Q: The target is the putative HTH-type transcriptional regulator YgaV from Bacteroidota, possibly just one domain of it.

Target sequence: MGITKTIGFDMETNEMAEILKALGHPARLAIVKHLIQTPSCICGDIVAVLPLAQSTISKHLSELKKVGLIQGNISGNNSCYCLNPETFNRIKLFLNTLTAFSITENKCC

Starting binder sequence: SDEEFEDILYVILEFDDDDELRDFLKDLFKEEKDIDELERFFREKLKEYGKNSTFRRAYEILLEYKNR

In silico complex, binder last:
Amino acid sequence: MGITKTIGFDMETNEMAEILKALGHPARLAIVKHLIQTPSCICGDIVAVLPLAQSTISKHLSELKKVGLIQGNISGNNSCYCLNPETFNRIKLFLNTLTAFSITENKCC
Amino acid sequence: SDEEFEDILYVILEFDDDDELRDFLKDLFKEEKDIDELERFFREKLKEYGKNSTFRRAYEILLEYKNR
């Protein structure tokens, strides 16, 4: 039995919704796509590869870190961050549940 | 650029704390080379976002910054 949040959904659903909400932004998705293509963590400034203001990139990195999509240091001259494989695996497992269903013959539209 | 300004707008709209918004905007406005173009962009967005309280607060902070 999991812990239920006050808005009527369980903790797992709410946590996944926050993760997906963080990804559901073109700038944050672009950052994640760049990190997928990089063989190691990014140290330093990602600004050179994206046509976005430094302050918004910093905010996007903060939002990704809040939900655990990236890990590491995102501030200052010593920034070094990469994708969090644990959170990425949670997304993969969730998406697998979506591909496991089949469309029934019920006529909704 | 239009892509940069659209991203700034959508980041602003995600804020729910005025103090965090003001801190973010202080850093943003210091780095922005085309503050006059950013203001023109915000002015064009008044029809769509003029009743949004976070947008209005951001616009007020921009005008305060320009008048300092």

A: Every structure and binding outcome here is predicted by computation rather than measured.

Q: Up, down or flat: predicted binding after E31G in the binder?

A: Down. E31, in the binder's second helix, rests against target Q54 and S55, hydrogen bonding to their backbone and to the S55 side chain. Glycine has no side chain to do this, and it also tends to weaken helices. The mutant has no reliable docked position, so the starting design remains the incumbent.

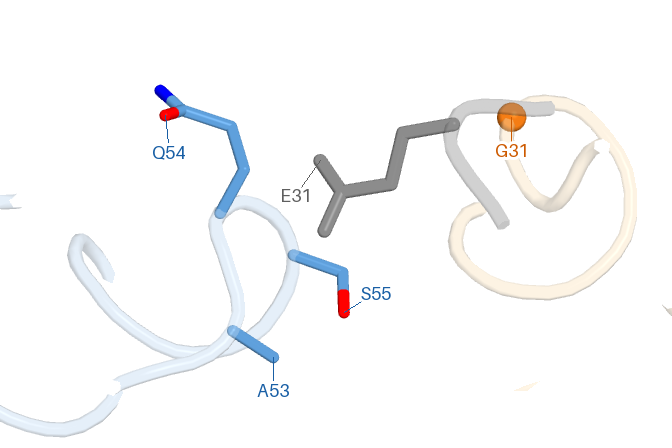
E31G beside target A53, Q54 and S55, with the old side chain in gray, the new in orange and target residues in blue. Each close-up shows one of several predicted models, with close polar atoms joined by dashes; only those that persist from model to model count as bonds in the text.

Q: Is D19E predicted to be favourable or unfavourable for binding?

A: Neither; it looks neutral. Binder position 19, in the second helix, makes no lasting contact with the target as either residue, and the charge is unchanged. The incumbent keeps its aspartate.

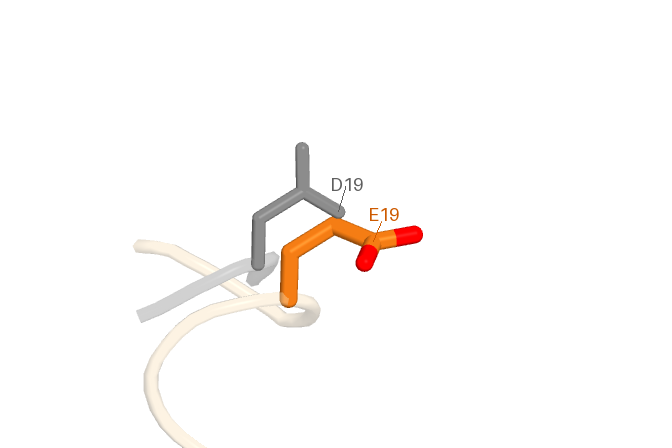
D19E, with no target residue near enough to be drawn.

Q: Relative to the incumbent, is the D7A mutant expected to bind tighter or looser?

A: Far looser. D7, in the binder's first helix, lies against target L52 and H60 and hydrogen bonds to T56 and H60. Alanine cannot form those side-chain bonds and fills less space. No dependable complex emerges, which suggests that D7 is an anchor.

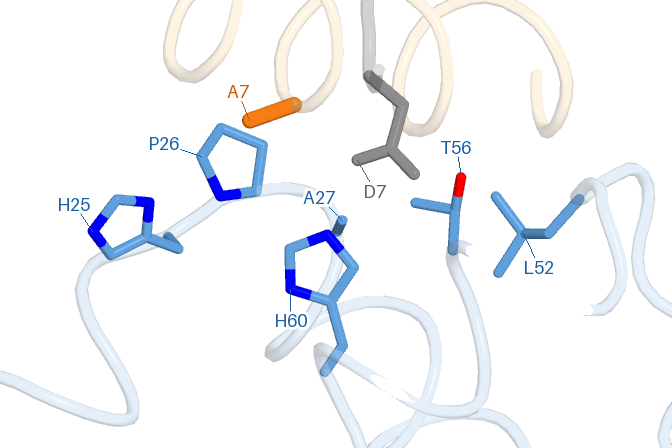
D7A among target H25, L52, T56 and H60.

Q: Does L28Q leave modelled binding better or worse?

A: Much worse. The binder's L28, in the second helix, sits against target S55. Glutamine is comparable in size but has a polar tip, and the mutant cannot be placed on the target with confidence. Leucine's nonpolar surface may matter for the contact, for the binder's own fold, or for both.

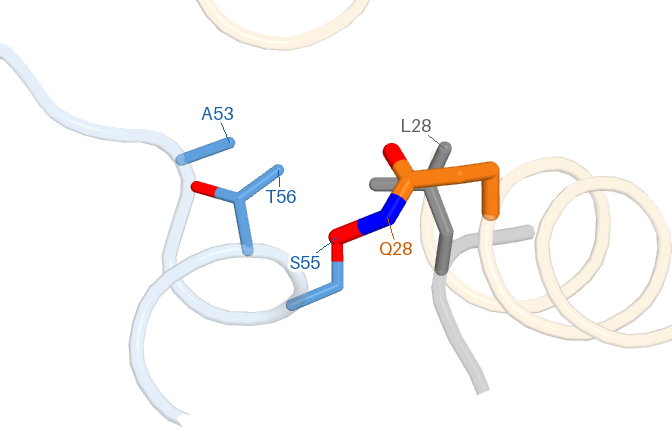
L28Q near target A53, S55 and T56.

Q: E31K: good idea or bad idea for predicted binding?

A: Bad idea; it drops, and the docking becomes uncertain. The binder's glutamate can accept hydrogen bonds around target Q54 and S55, whereas lysine's positive tip donates them. Since glycine also loses ground, the site probably needs an acceptor and not just a long side chain.

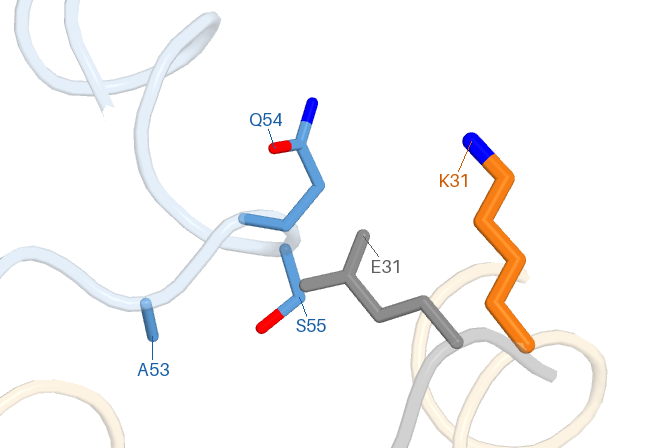
E31K next to target A53, Q54 and S55.

Q: Predicted verdict on D7L?

A: Strongly detrimental, with no trustworthy binding arrangement. Leucine might seem a good neighbour for target L52, but it cannot replace the binder aspartate's hydrogen bonds to T56 and H60. Taken with alanine, this suggests that bulk is no substitute for those bonds.

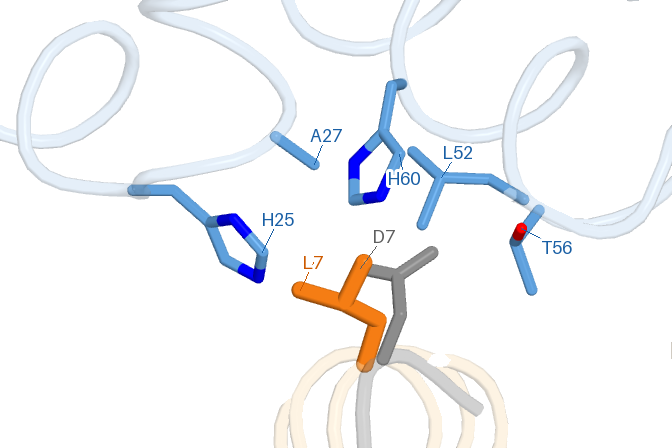
D7L laid onto the earlier design's pose, near target L52, T56 and H60.

Q: Does F15A move computed binding up, down or not at all?

A: Down. F15, in the loop after the binder's first helix, leans on target K59. An aromatic ring suits lysine's long hydrocarbon stem, and alanine is probably too small to cover it. The mutant's placement is unclear.

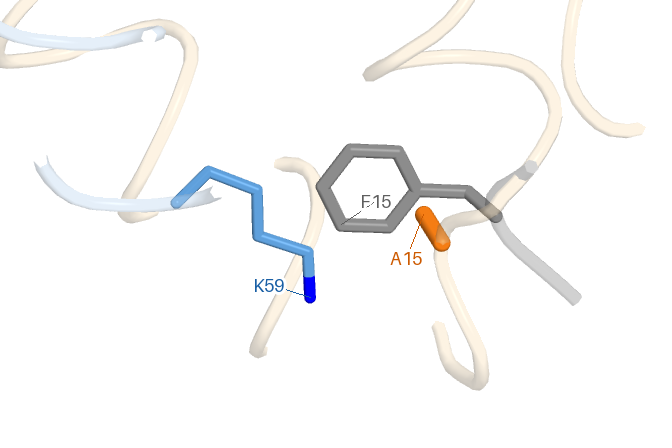
F15A beside target K59.

Q: Is I8V favourable or unfavourable in the predictions?

A: Unfavourable. I8, in the binder's first helix, nestles against target T56. Valine is similarly branched and nonpolar but one carbon smaller, and even this trim leaves the docking in doubt. The fit seems to depend on isoleucine's full reach.

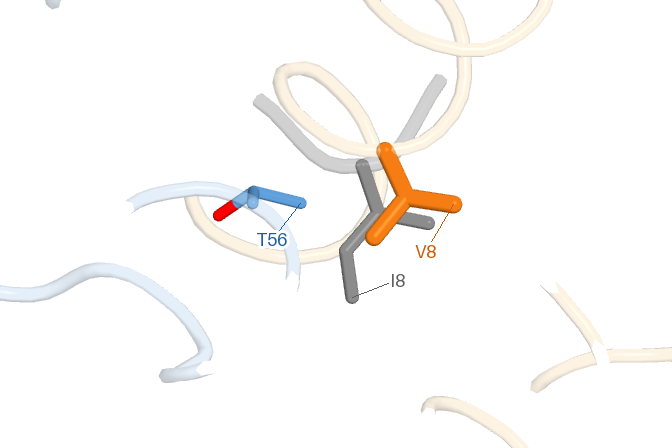
I8V beside target T56.

Q: Is the L28D mutant a tighter or looser binder in the model?

A: Far looser, with no well-defined complex. Aspartate puts a charge where the binder's leucine meets target S55, and shielding a charge from water is costly. As with glutamine, the loss of a nonpolar side chain is the likely cause.

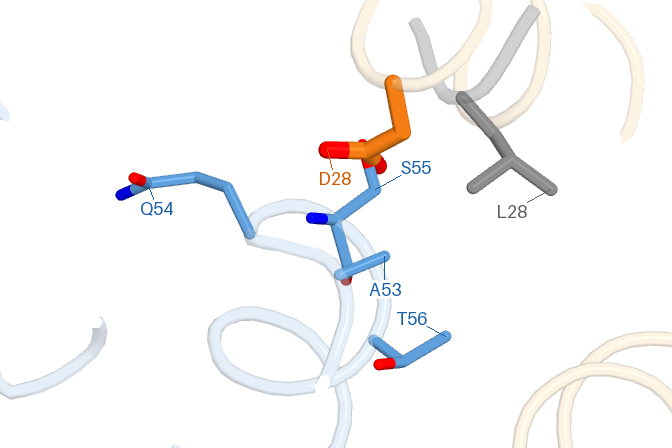
L28D laid onto the earlier design's pose, near target A53, Q54, S55 and T56.

Q: Should we expect better or worse binding from E14R?

A: Much worse. E14, in the binder's first helix, forms a salt bridge with target R28. The substitution removes that pairing and presumably sets two positive charges against each other. The mutant finds no convincing position on the target.

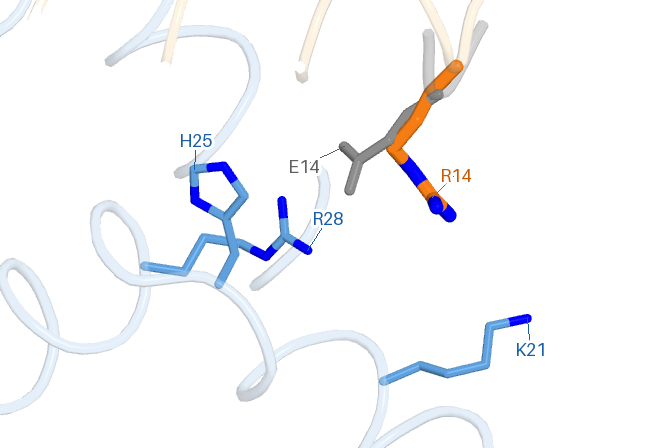
E14R facing target K21, H25 and R28.

Q: Is Y10D a good or bad idea, going by the predictions?

A: Good idea; predicted affinity rises. Y10, in the binder's first helix, only grazes target H25. Aspartate settles against that histidine and hydrogen bonds to it, so a short acceptor appears to suit the spot better than a large ring. Y10D joins the incumbent.

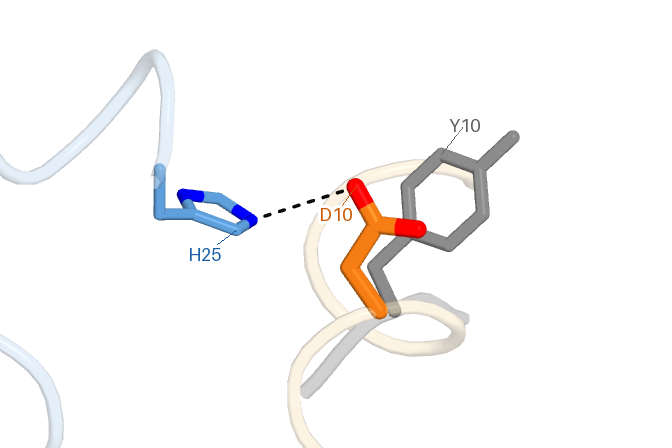
Y10D beside target H25.

Q: What is the computed verdict on I8T?

A: Detrimental. In the incumbent, binder I8 touches target A53 and T56. Threonine keeps only T56, and binder L28 also loses its contact with target S55. Like valine, threonine is smaller than isoleucine, which again points to a need for reach.

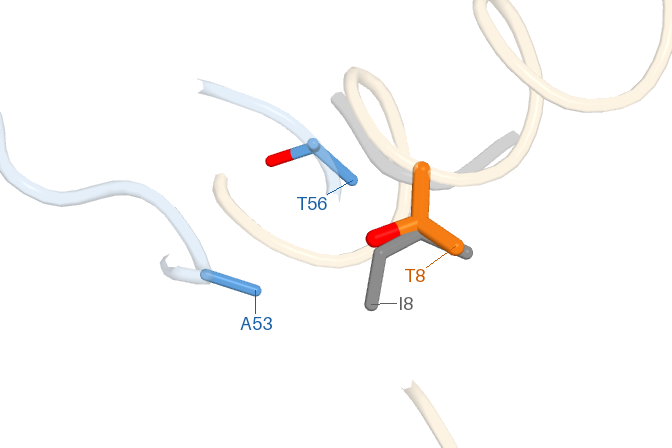
I8T near target A53 and T56.

Q: Up, down or flat for modelled binding with F5L?

A: Up. Neither residue at position 5, in the binder's first helix, keeps a steady hold on the target, so the contacts do not explain the gain. F5L is carried forward alongside Y10D.

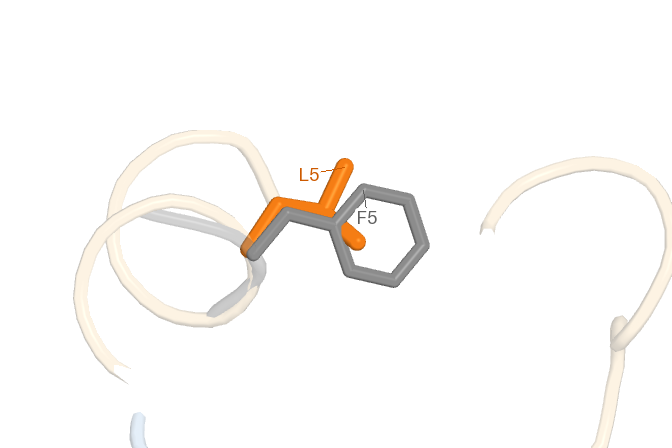
F5L, with no target residue within drawing range.

Q: Is E14D expected to be favourable or unfavourable?

A: Unfavourable. The binder keeps its negative charge but loses the salt bridge to target R28, and the aspartate ends up near target E63, another acid. Together with the arginine mutant, this suggests that both charge and length matter here.

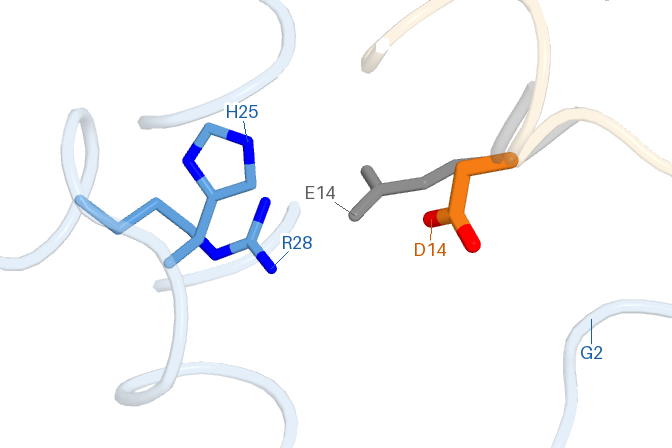
E14D near target H25 and R28.

Q: Against the incumbent, is F15D predicted to be tighter or looser?

A: Far looser. Aspartate could in principle pair with target K59, but no credible complex results. Both alanine and aspartate give up the binder's ring, so covering the lysine probably counts for more than matching its charge.

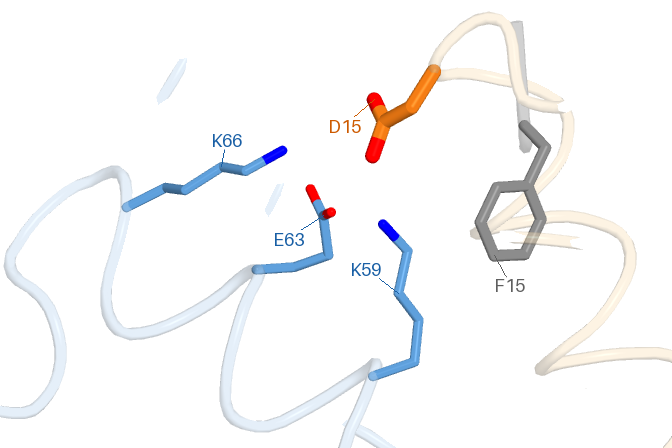
F15D laid onto the earlier design's pose, near target K59, E63 and K66.

Q: Does L28R make computed binding better or worse?

A: Much worse. In this incumbent, binder L28 only brushes target A53 and S55. Arginine does settle against A53, and binder F24 gains contact with target K59, but the first helix suffers. Binder E4 loses target A53, D7 loses its hydrogen bond to target T56, and I8 also leaves T56, while binder E14 comes near the like charge of target E63. The long, charged side chain seems to shift the whole interface.

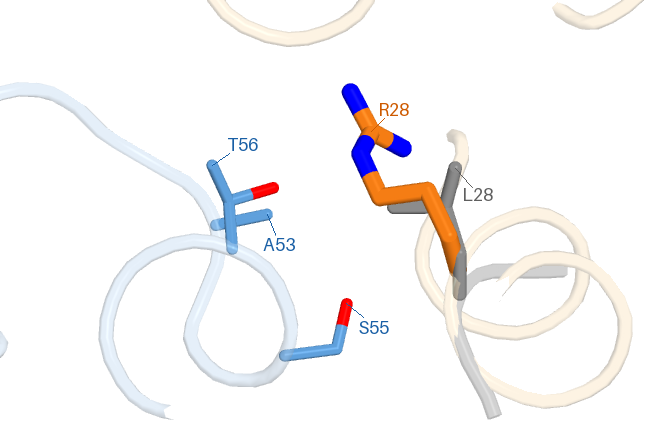
L28R near target A53, S55 and T56.

Q: E3L: good or bad idea for expected affinity?

A: Good idea; predicted affinity rises. E3, early in the binder's first helix, only skims target P51 and L52. Leucine makes proper contact with L52, and binder E31 picks up target A53. A nonpolar side chain plausibly suits this nonpolar stretch of target loop better than a charge does. The incumbent now holds E3L, F5L and Y10D.

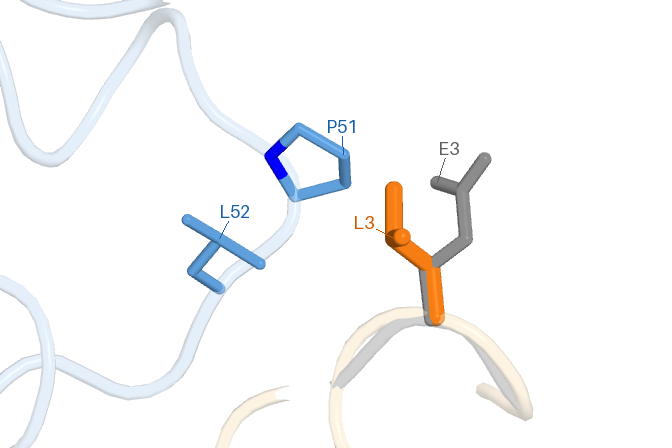
E3L beside target P51 and L52.

Q: And the modelled verdict on L28Y?

A: Detrimental. Here binder L28 touches target S55 and hydrogen bonds to it through the backbone. Tyrosine spreads across target A53, S55 and T56, and binder L3 gains target P51, but that hydrogen bond disappears. Broader contact does not bring better predicted binding. The drop is smaller than with glutamine, aspartate or arginine, perhaps because the ring retains some of leucine's nonpolar character.

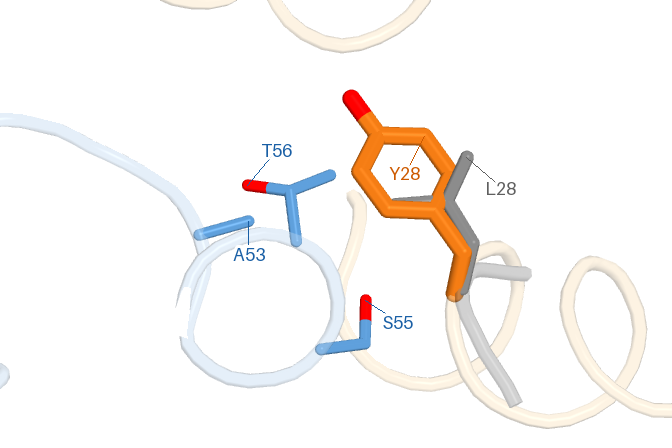
L28Y against target A53, S55 and T56.

Q: On the present incumbent, does D7A send predicted binding up, down or nowhere?

A: Sharply down, as before. Binder D7 still touches target L52 and H60 and hydrogen bonds to T56 and H60, and with alanine the docking is again unreliable. The gains elsewhere apparently cannot make up for this anchor.

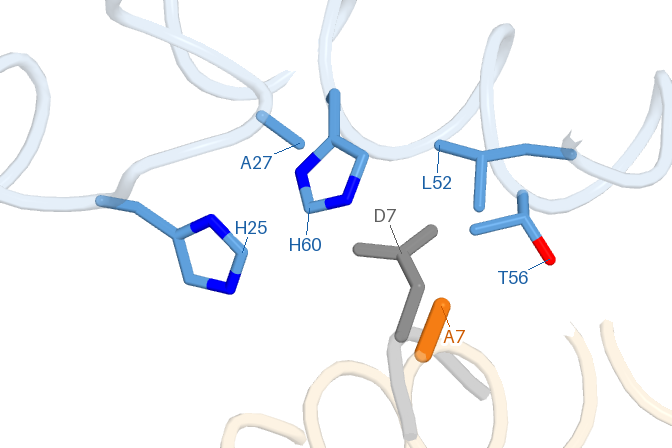
D7A on the updated incumbent, among target H25, L52, T56 and H60.

Q: Which design is best overall?

A: The one carrying E3L, F5L and Y10D. It is predicted to bind far better than the starting design, and its interface is modelled with confidence.

Final binder sequence: SDLELEDILDVILEFDDDDELRDFLKDLFKEEKDIDELERFFREKLKEYGKNSTFRRAYEILLEYKNR

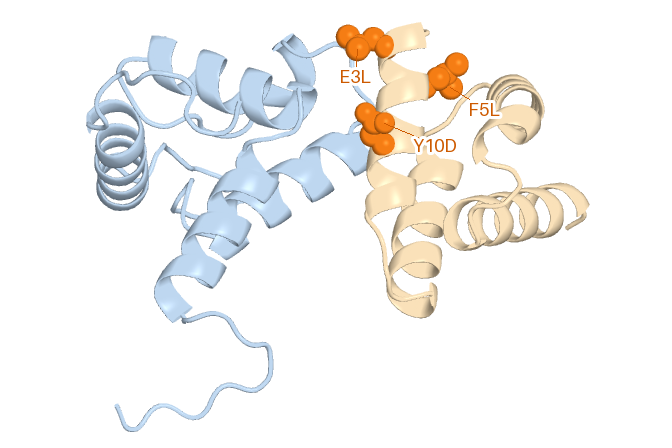
The whole final complex, with the target pale blue, the binder pale orange and the side chains that differ from the start as orange spheres.

Q: What does this target want from a binder?

A: The predictions favour well-placed acids: binder D7 for target T56 and H60, D10 for target H25, E14 for target R28, and E31 for target Q54 and S55. Around them they favour fitted nonpolar side chains: binder L3 on target L52, I8 on target T56, F15 on target K59, and L28 on target S55. Leucine is also preferred to phenylalanine at binder position 5, for reasons the contacts do not reveal.

Binder E4 touches target L52 and A53, V11 touches target T56, K59 and H60, and F24 touches target S55 and T56. These positions are not varied, so their preferences remain open.

On the binder, the predictions argue against removing the acid at 7 or 31, reversing or shortening it at 14, shrinking the side chain at 8 or 15, and putting a polar, charged or bulkier residue in place of leucine at 28.